# Tuning a minibinder against an alkyl hydroperoxide reductase family protein

The target is an Actinomycetota protein containing an alkyl hydroperoxide reductase subunit C/thiol specific antioxidant domain, and the sequence used here may be just one domain of it.

Target sequence: MTTDVQASVELNPLTGESRPISEWTTNFHLAIVALDPFTNESSWILKTALRILRDYSEADVRIALLVTASESEVRDYVGPLASEILVFADPDRTAAKAFGLETLPAFVHINQAHQVEASAQGWNPQEWATVAANLSARMDWTVPEIPVNGDPSPFAGTPI

The starting design, a 69-residue minibinder: SPPLTPAQLEQNLLIAEDAVNFLAERNPGVTPAELEELRELLVAVALDPDGSVDTAFRAYKDEWLRRRR

Folding the sequences together gives this model.
Amino acid sequence: MTTDVQASVELNPLTGESRPISEWTTNFHLAIVALDPFTNESSWILKTALRILRDYSEADVRIALLVTASESEVRDYVGPLASEILVFADPDRTAAKAFGLETLPAFVHINQAHQVEASAQGWNPQEWATVAANLSARMDWTVPEIPVNGDPSPFAGTPI
Amino acid sequence: SPPLTPAQLEQNLLIAEDAVNFLAERNPGVTPAELEELRELLVAVALDPDGSVDTAFRAYKDEWLRRRR
Repeated sequence: MTTDVQASVELNPLTGESRPISEWTTNFHLAIVALDPFTNESSWILKTALRILRDYSEADVRIALLVTASESEVRDYVGPLASEILVFADPDRTAAKAFGLETLPAFVHINQAHQVEASAQGWNPQEWATVAANLSARMDWTVPEIPVNGDPSPFAGTPI
Repeated sequence: SPPLTPAQLEQNLLIAEDAVNFLAERNPGVTPAELEELRELLVAVALDPDGSVDTAFRAYKDEWLRRRR
């Protein structure tokens, strides 16, 4: 089952102008990890999420974090990551809800037609591996190993 | 090849701008000079009815990455 994201849904990066999702997906798929910075659960997975996203750092896919807080709160949360990876601020959770998310953290693959092709909510390594496998198939890319030693034990996450 | 319509030209230029943004988003070490070089290349390709902005971008990106390794 896929979720159609309305073309007009805005994604607001920390650097640059907010643009509708149809502009972010014109040429590239999106691979997004969505986080609630005010929960322990999202922080427990942050290192794992960055490893997974960075495995695609040379692929033709927009990798990003989406953090459900104000821009200033997001900058405080991500610190120097703000200059290393694309980070969206989603203070009203409008984008996260448009992706069909009910639980954070989440890993989401969105295609060039701004449809959610795959998502995993909470931290379930098998579900995250399935999202990564789908993304890698689209990108003709090696599938990252999920989980690895050092990844946290599975957890359900927190409601959006 | 048929000339580009205004709508096709506009779309090609949007794709070109997005490709420049993508390189900058991914690669904080890219310089303003490199971004301008890429922009000039992709605009020239965008104006060509036989050109492919996507193809030119991927060739530039692959070479840029190779030089930086």

The site on the target is built largely from loops. One carries N27 and F28, and another runs from S57 through the acidic E58 and D60 into a strand bearing R62 and I63. Target R19, E84 and L86 also lie at the site, which the binder faces with its first and third helices.

Every structure and binding outcome here comes from computation, and none has been measured. Each mutant is made from, and compared with, the best design so far, which I call the baseline.

## Around target N27 and away from the interface

Upon I15K, the complex with the target is predicted to form more readily. In binder helix 1, isoleucine and lysine both rest against target N27 and hydrogen bond to it through their backbone, while the mutant loses a hydrogen bond from binder K61 to the backbone of target E58. Lysine may suit these polar surroundings better, but the contacts do not explain the gain. I15K joins the baseline.

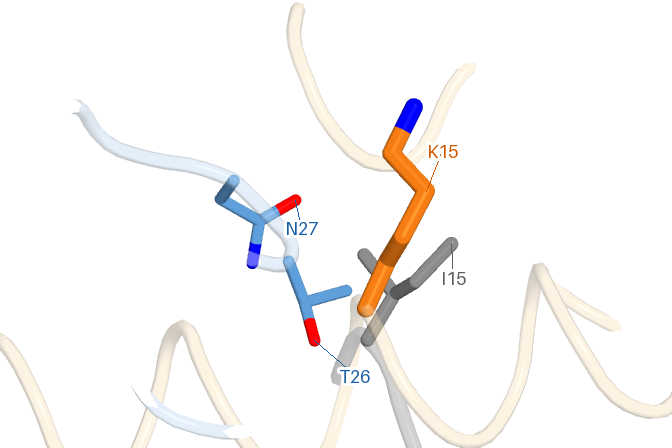
Binder I15K beside target T26 and N27, with the old side chain in gray, the new one in orange and target residues in blue. In every panel, a dashed line is a polar contact in that particular model; the text goes by what most predictions agree on, which may be fewer bonds.

Once P6A is introduced, the binder is predicted to be neither tighter nor weaker. The position lies early in helix 1, where neither proline nor alanine keeps any lasting contact with the target. The baseline retains P6.

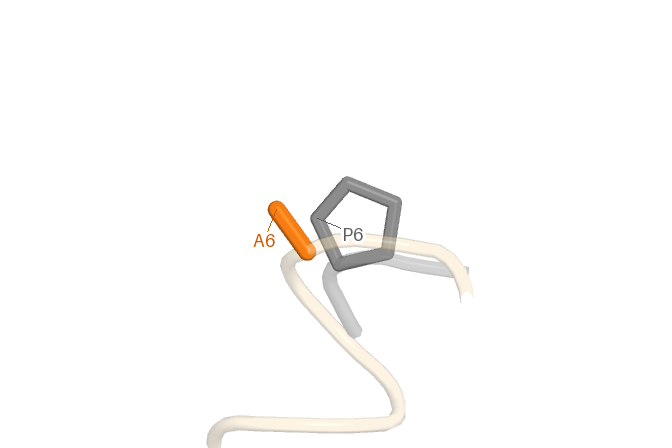
Binder P6A, with no target residue near enough to draw.

The helix 3 mutation D54M strengthens predicted binding to the target. The aspartate only grazes target N27, whereas methionine lies against both N27 and F28. A flexible, nonpolar side chain is probably a better neighbor for that aromatic ring than a short, charged one. D54M is carried forward.

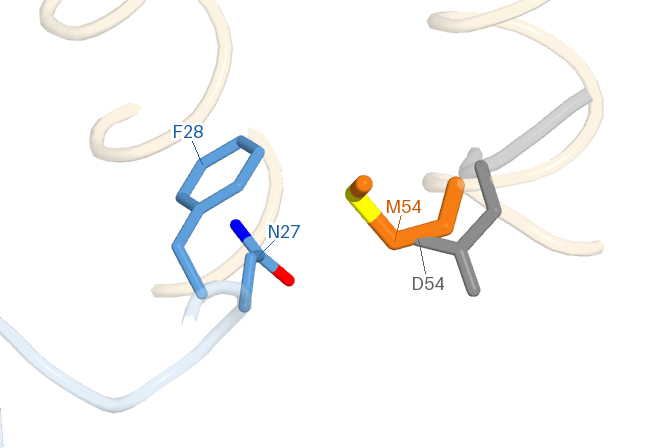
Binder D54M with target N27 and F28.

## Helix 1 against the target's arginines and F28

E25L makes modelled binding deteriorate sharply versus the baseline. Binder E25 forms salt bridges with target R19 and R62, while leucine merely brushes target L86, and binder D18 also comes off target F28. The likely cost is that the arginines lose an acidic partner with little packing in return. E25 stays.

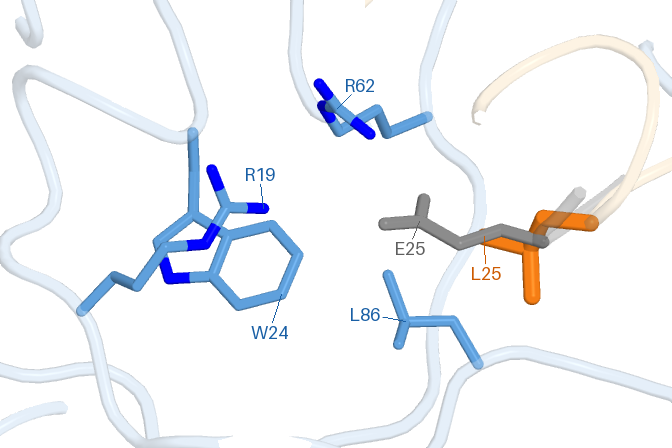
Binder E25L with target R19, W24, R62 and L86.

With F22S in place, predicted binding falls. The ring of binder F22 spans target F28, D60, V61 and R62, but serine reaches only F28. Nearby, binder E25 gains contact with target L86 and binder R26 with target I63, while binder D18 leaves target F28 and R26 loses its hydrogen bond to the target's A59 backbone. The new contacts apparently cannot replace the ring, and the mutation is dropped.

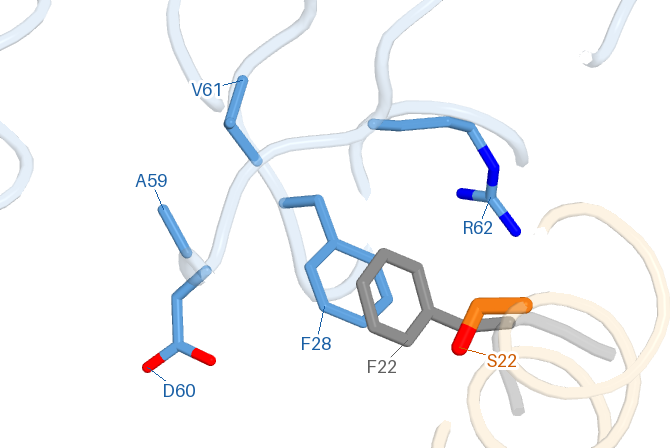
Binder F22S with target F28, A59, D60, V61 and R62.

Upon F22L, the complex is expected to form far less readily. Where phenylalanine gives a defined fit between target F28 and R62, the leucine mutant cannot be placed reliably on the target, so it has no contacts to interpret. Hydrophobicity alone seems insufficient here, and F22 remains.

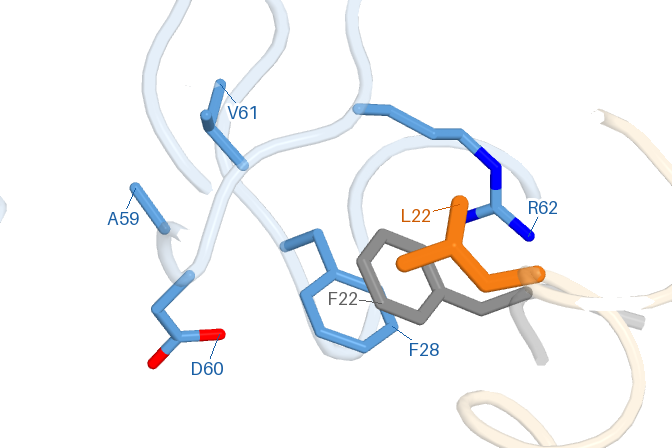
Binder F22L with target F28 and the stretch from A59 to R62.

Once D18G is introduced, the design becomes a much weaker binder in the prediction. Binder D18 pairs with target R19 and R62 and hydrogen bonds to target N27, whereas the glycine mutant has no trustworthy placement. Losing the carboxylate is the likely cause, though glycine may also loosen the helix. The baseline keeps D18.

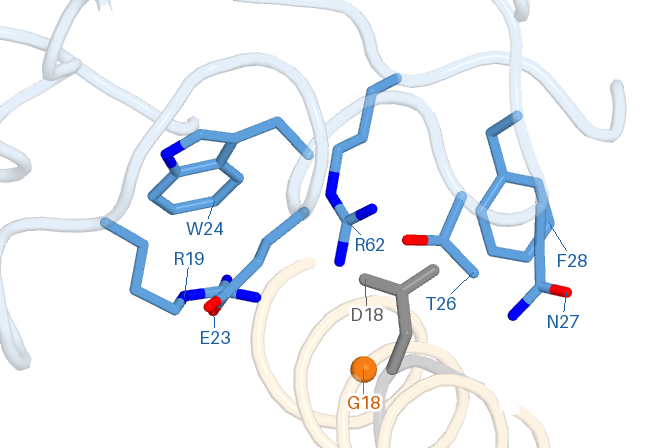
Binder D18G laid onto the baseline's pose, with target residues including R19, N27, F28 and R62.

The charge reversal D18R greatly weakens predicted binding. The aspartate's salt bridges and hydrogen bond disappear, the arginine finds no stable partner, and the binder sits differently on the target. Repulsion from target R19 and R62 is plausible, although the glycine result suggests that removing the acid is damaging enough. This mutation is also set aside.

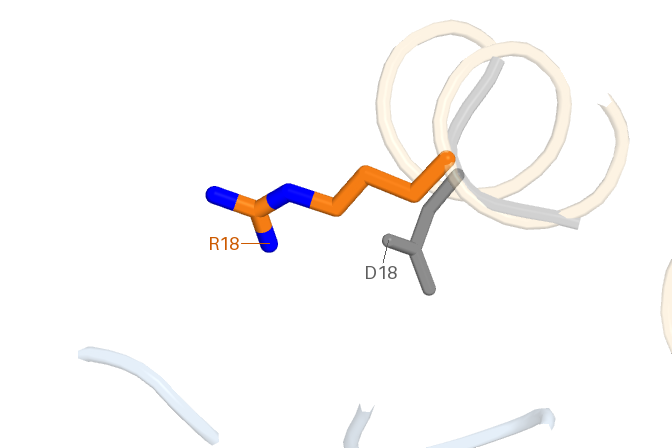
Binder D18R, with the old binder laid onto the new pose and no target residue near enough to draw.

## Both helices around target F28 and R62

For M54Y, computed binding deteriorates versus the baseline. Tyrosine keeps the methionine's contact with target F28 but gives up N27, instead touching target D60 and hydrogen bonding to it. An added hydrogen bond is thus no guarantee of improvement, and the pliable methionine may simply fit the N27 and F28 surface better than a rigid ring. M54 stays.

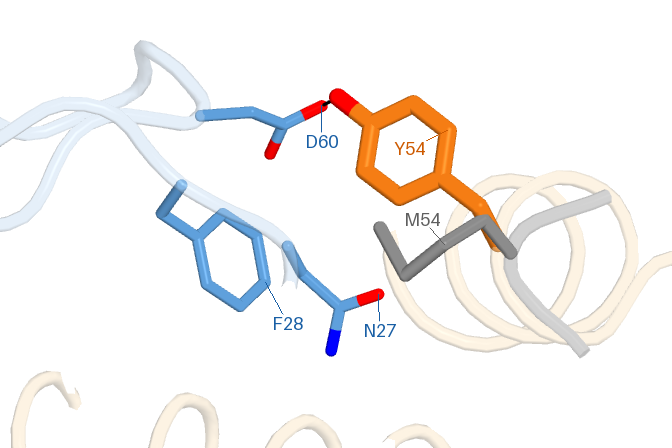
Binder M54Y with target N27, F28 and D60.

With N21S in place, predicted binding stays about level. This helix 1 asparagine only skims target R19 and R62, and serine skims R62 alone. Binder D18 again loses its contact with target F28, which suggests that this contact matters little by itself. The baseline is unchanged.

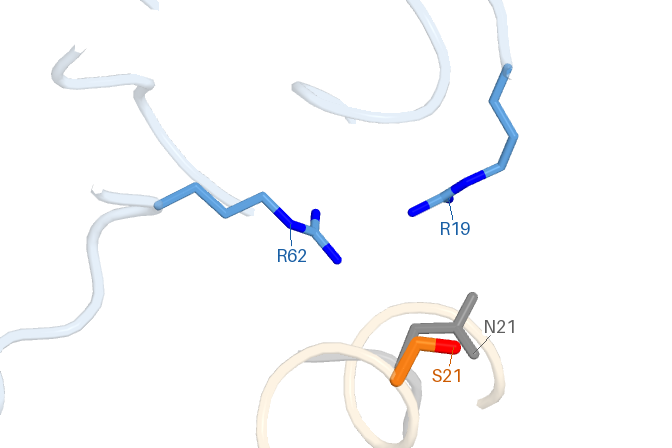
Binder N21S with target R19 and R62.

Upon F22V, the modelled complex forms far less readily. Valine touches target F28 but loses the ring's contacts with D60, V61 and R62, while binder D18 slips off target F28 and binder R26 off target S57. Every replacement tried points to a need for the broad aromatic ring, so F22 is kept. The contacts do not explain why serine costs less than valine or leucine.

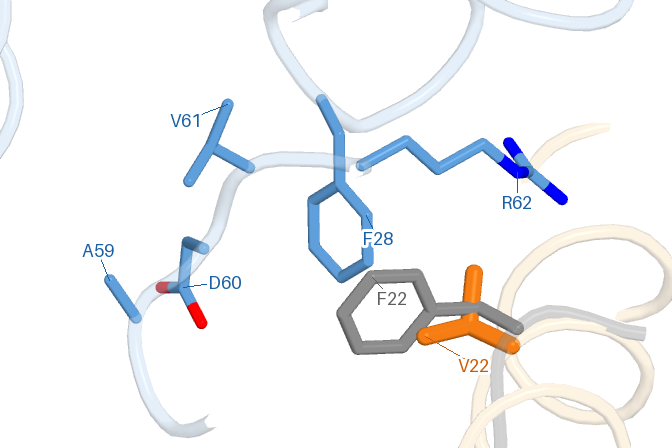
Binder F22V with target F28, A59, D60, V61 and R62.

## Along the target backbone from Y56 to I63

Once R26Q is introduced, the design is predicted to become a tighter binder. In the baseline, this helix 1 arginine leans on target S57 and hydrogen bonds to the backbone of Y56, S57, A59 and V61. Glutamine bonds to the backbone of S57, V61 and I63 and rests against I63. Binder P28 also settles against target E84, and binder R58 against target D60. The shorter amide, which can both donate and accept hydrogen bonds, may let the surfaces sit closer. R26Q enters the baseline.

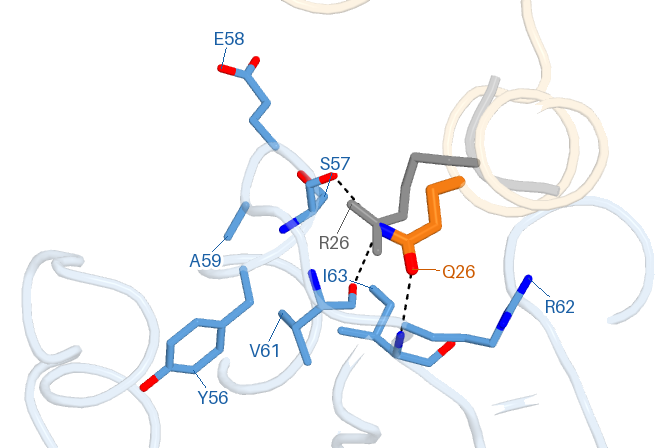
Binder R26Q with target Y56, S57, E58, A59, V61, R62 and I63.

The nonpolar substitution Q26M leaves predicted binding about as it is. Methionine trades the glutamine's backbone hydrogen bonds and I63 contact for packing against target R62 and L86. Binder D18 loses its salt bridge to target R19, but gains contact with target T26 and N27 and a hydrogen bond to the N27 backbone. These exchanges seem to cancel, and Q26 stays.

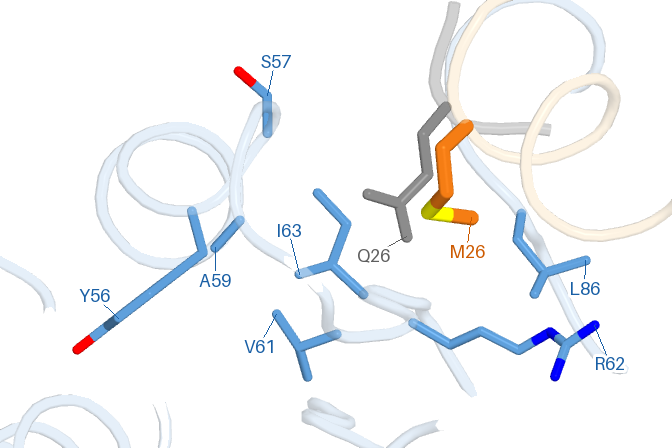
Binder Q26M with target residues including S57, V61, R62, I63 and L86.

## Helix 3 and the loop after helix 1

L65K makes expected binding deteriorate versus the baseline. In helix 3, both side chains lie against target E58, and lysine adds a salt bridge to it. However, binder Q26 loses its hydrogen bonds to the target's S57 and V61 backbone and shifts its packing from I63 to R62, while binder D18 gains contact with target N27. The disturbance at Q26 may outweigh the new charge pair. L65 is retained.

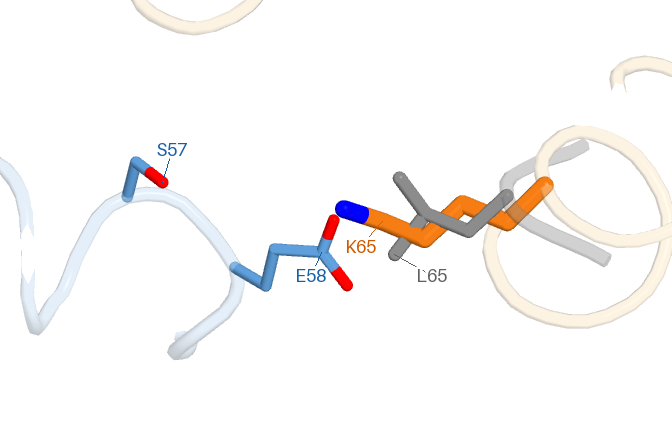
Binder L65K with target S57 and E58.

With P28N in place, computed binding falls steeply. The loop proline rests on target E84, whereas asparagine holds no lasting contact and the binder shifts. Binder K15 loses its backbone hydrogen bond to target N27, binder F22 its contact with target D60, and binder Q26 its bond to the target's S57 backbone. Proline's rigidity probably helps seat the neighboring helix, and P28 stays.

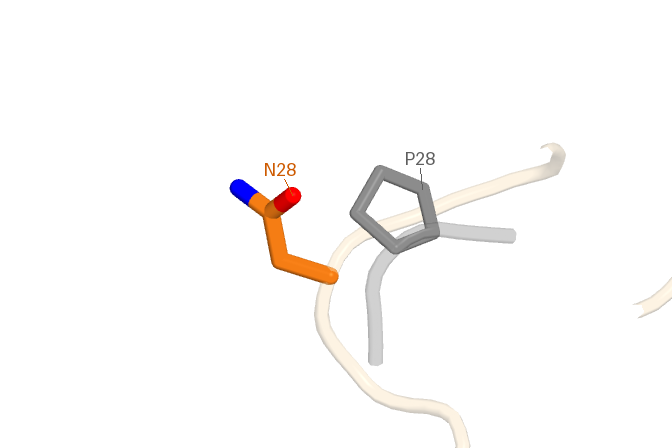
Binder P28N, with the old binder laid onto the new pose and no target residue within drawing range.

Upon F57I, the complex is predicted to form much less readily. Binder F57 in helix 3 meets target F28, but isoleucine makes no persistent contact. Binder F22 and R58 also lose their packing against target D60, and binder P28 comes off target E84. The shorter, branched side chain probably cannot reproduce an aromatic contact that steadies the wider interface. F57 is kept.

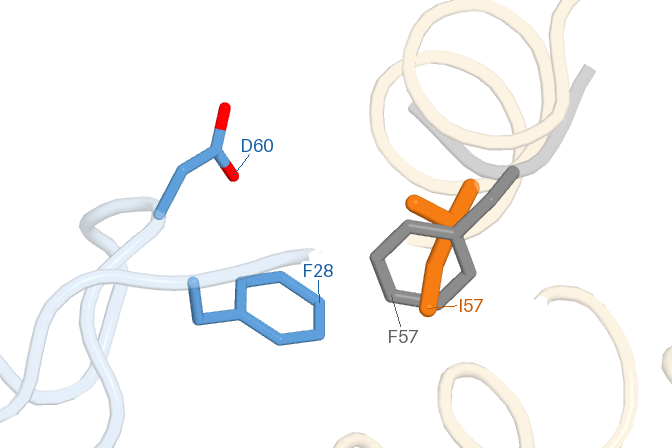
Binder F57I with target F28 and D60.

## The interface as a whole

The best design of the series carries I15K, D54M and R26Q. Its interface is modelled with confidence, and it is predicted to bind far better than the starting design.

Final sequence: SPPLTPAQLEQNLLKAEDAVNFLAEQNPGVTPAELEELRELLVAVALDPDGSVMTAFRAYKDEWLRRRR

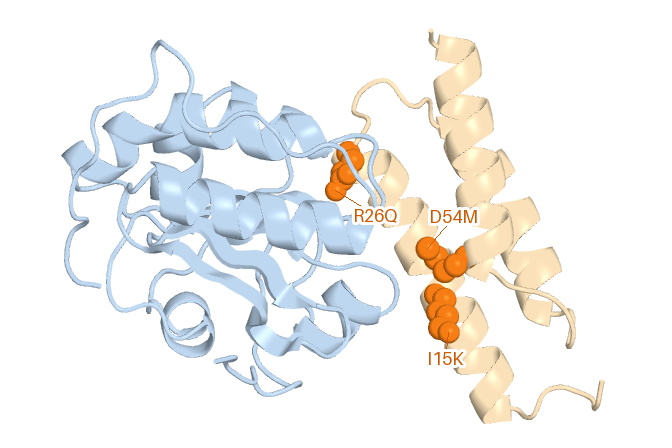
The whole final complex, with the target in pale blue, the binder in pale orange and the side chains that differ from the start as orange spheres.

The predictions favor a binder that surrounds target F28 with phenylalanines at positions 22 and 57 and a flexible, nonpolar methionine at 54. They also favor acids at binder positions 18 and 25, facing the basic patch of target R19 and R62, and a proline at 28 against target E84. At binder position 26, glutamine reads the target backbone and outranks arginine, while methionine does about as well with different contacts. Lysine is preferred to isoleucine at 15 for no clear structural reason, and positions 6 and 21 tolerate the small residues tried.

The changes to avoid, on these predictions, are replacing either phenylalanine with a smaller side chain, removing either acid, reversing the charge at 18 and giving up the loop proline. Tyrosine at 54 and lysine at 65 are also disfavored, since each adds a polar contact while the binder loses others.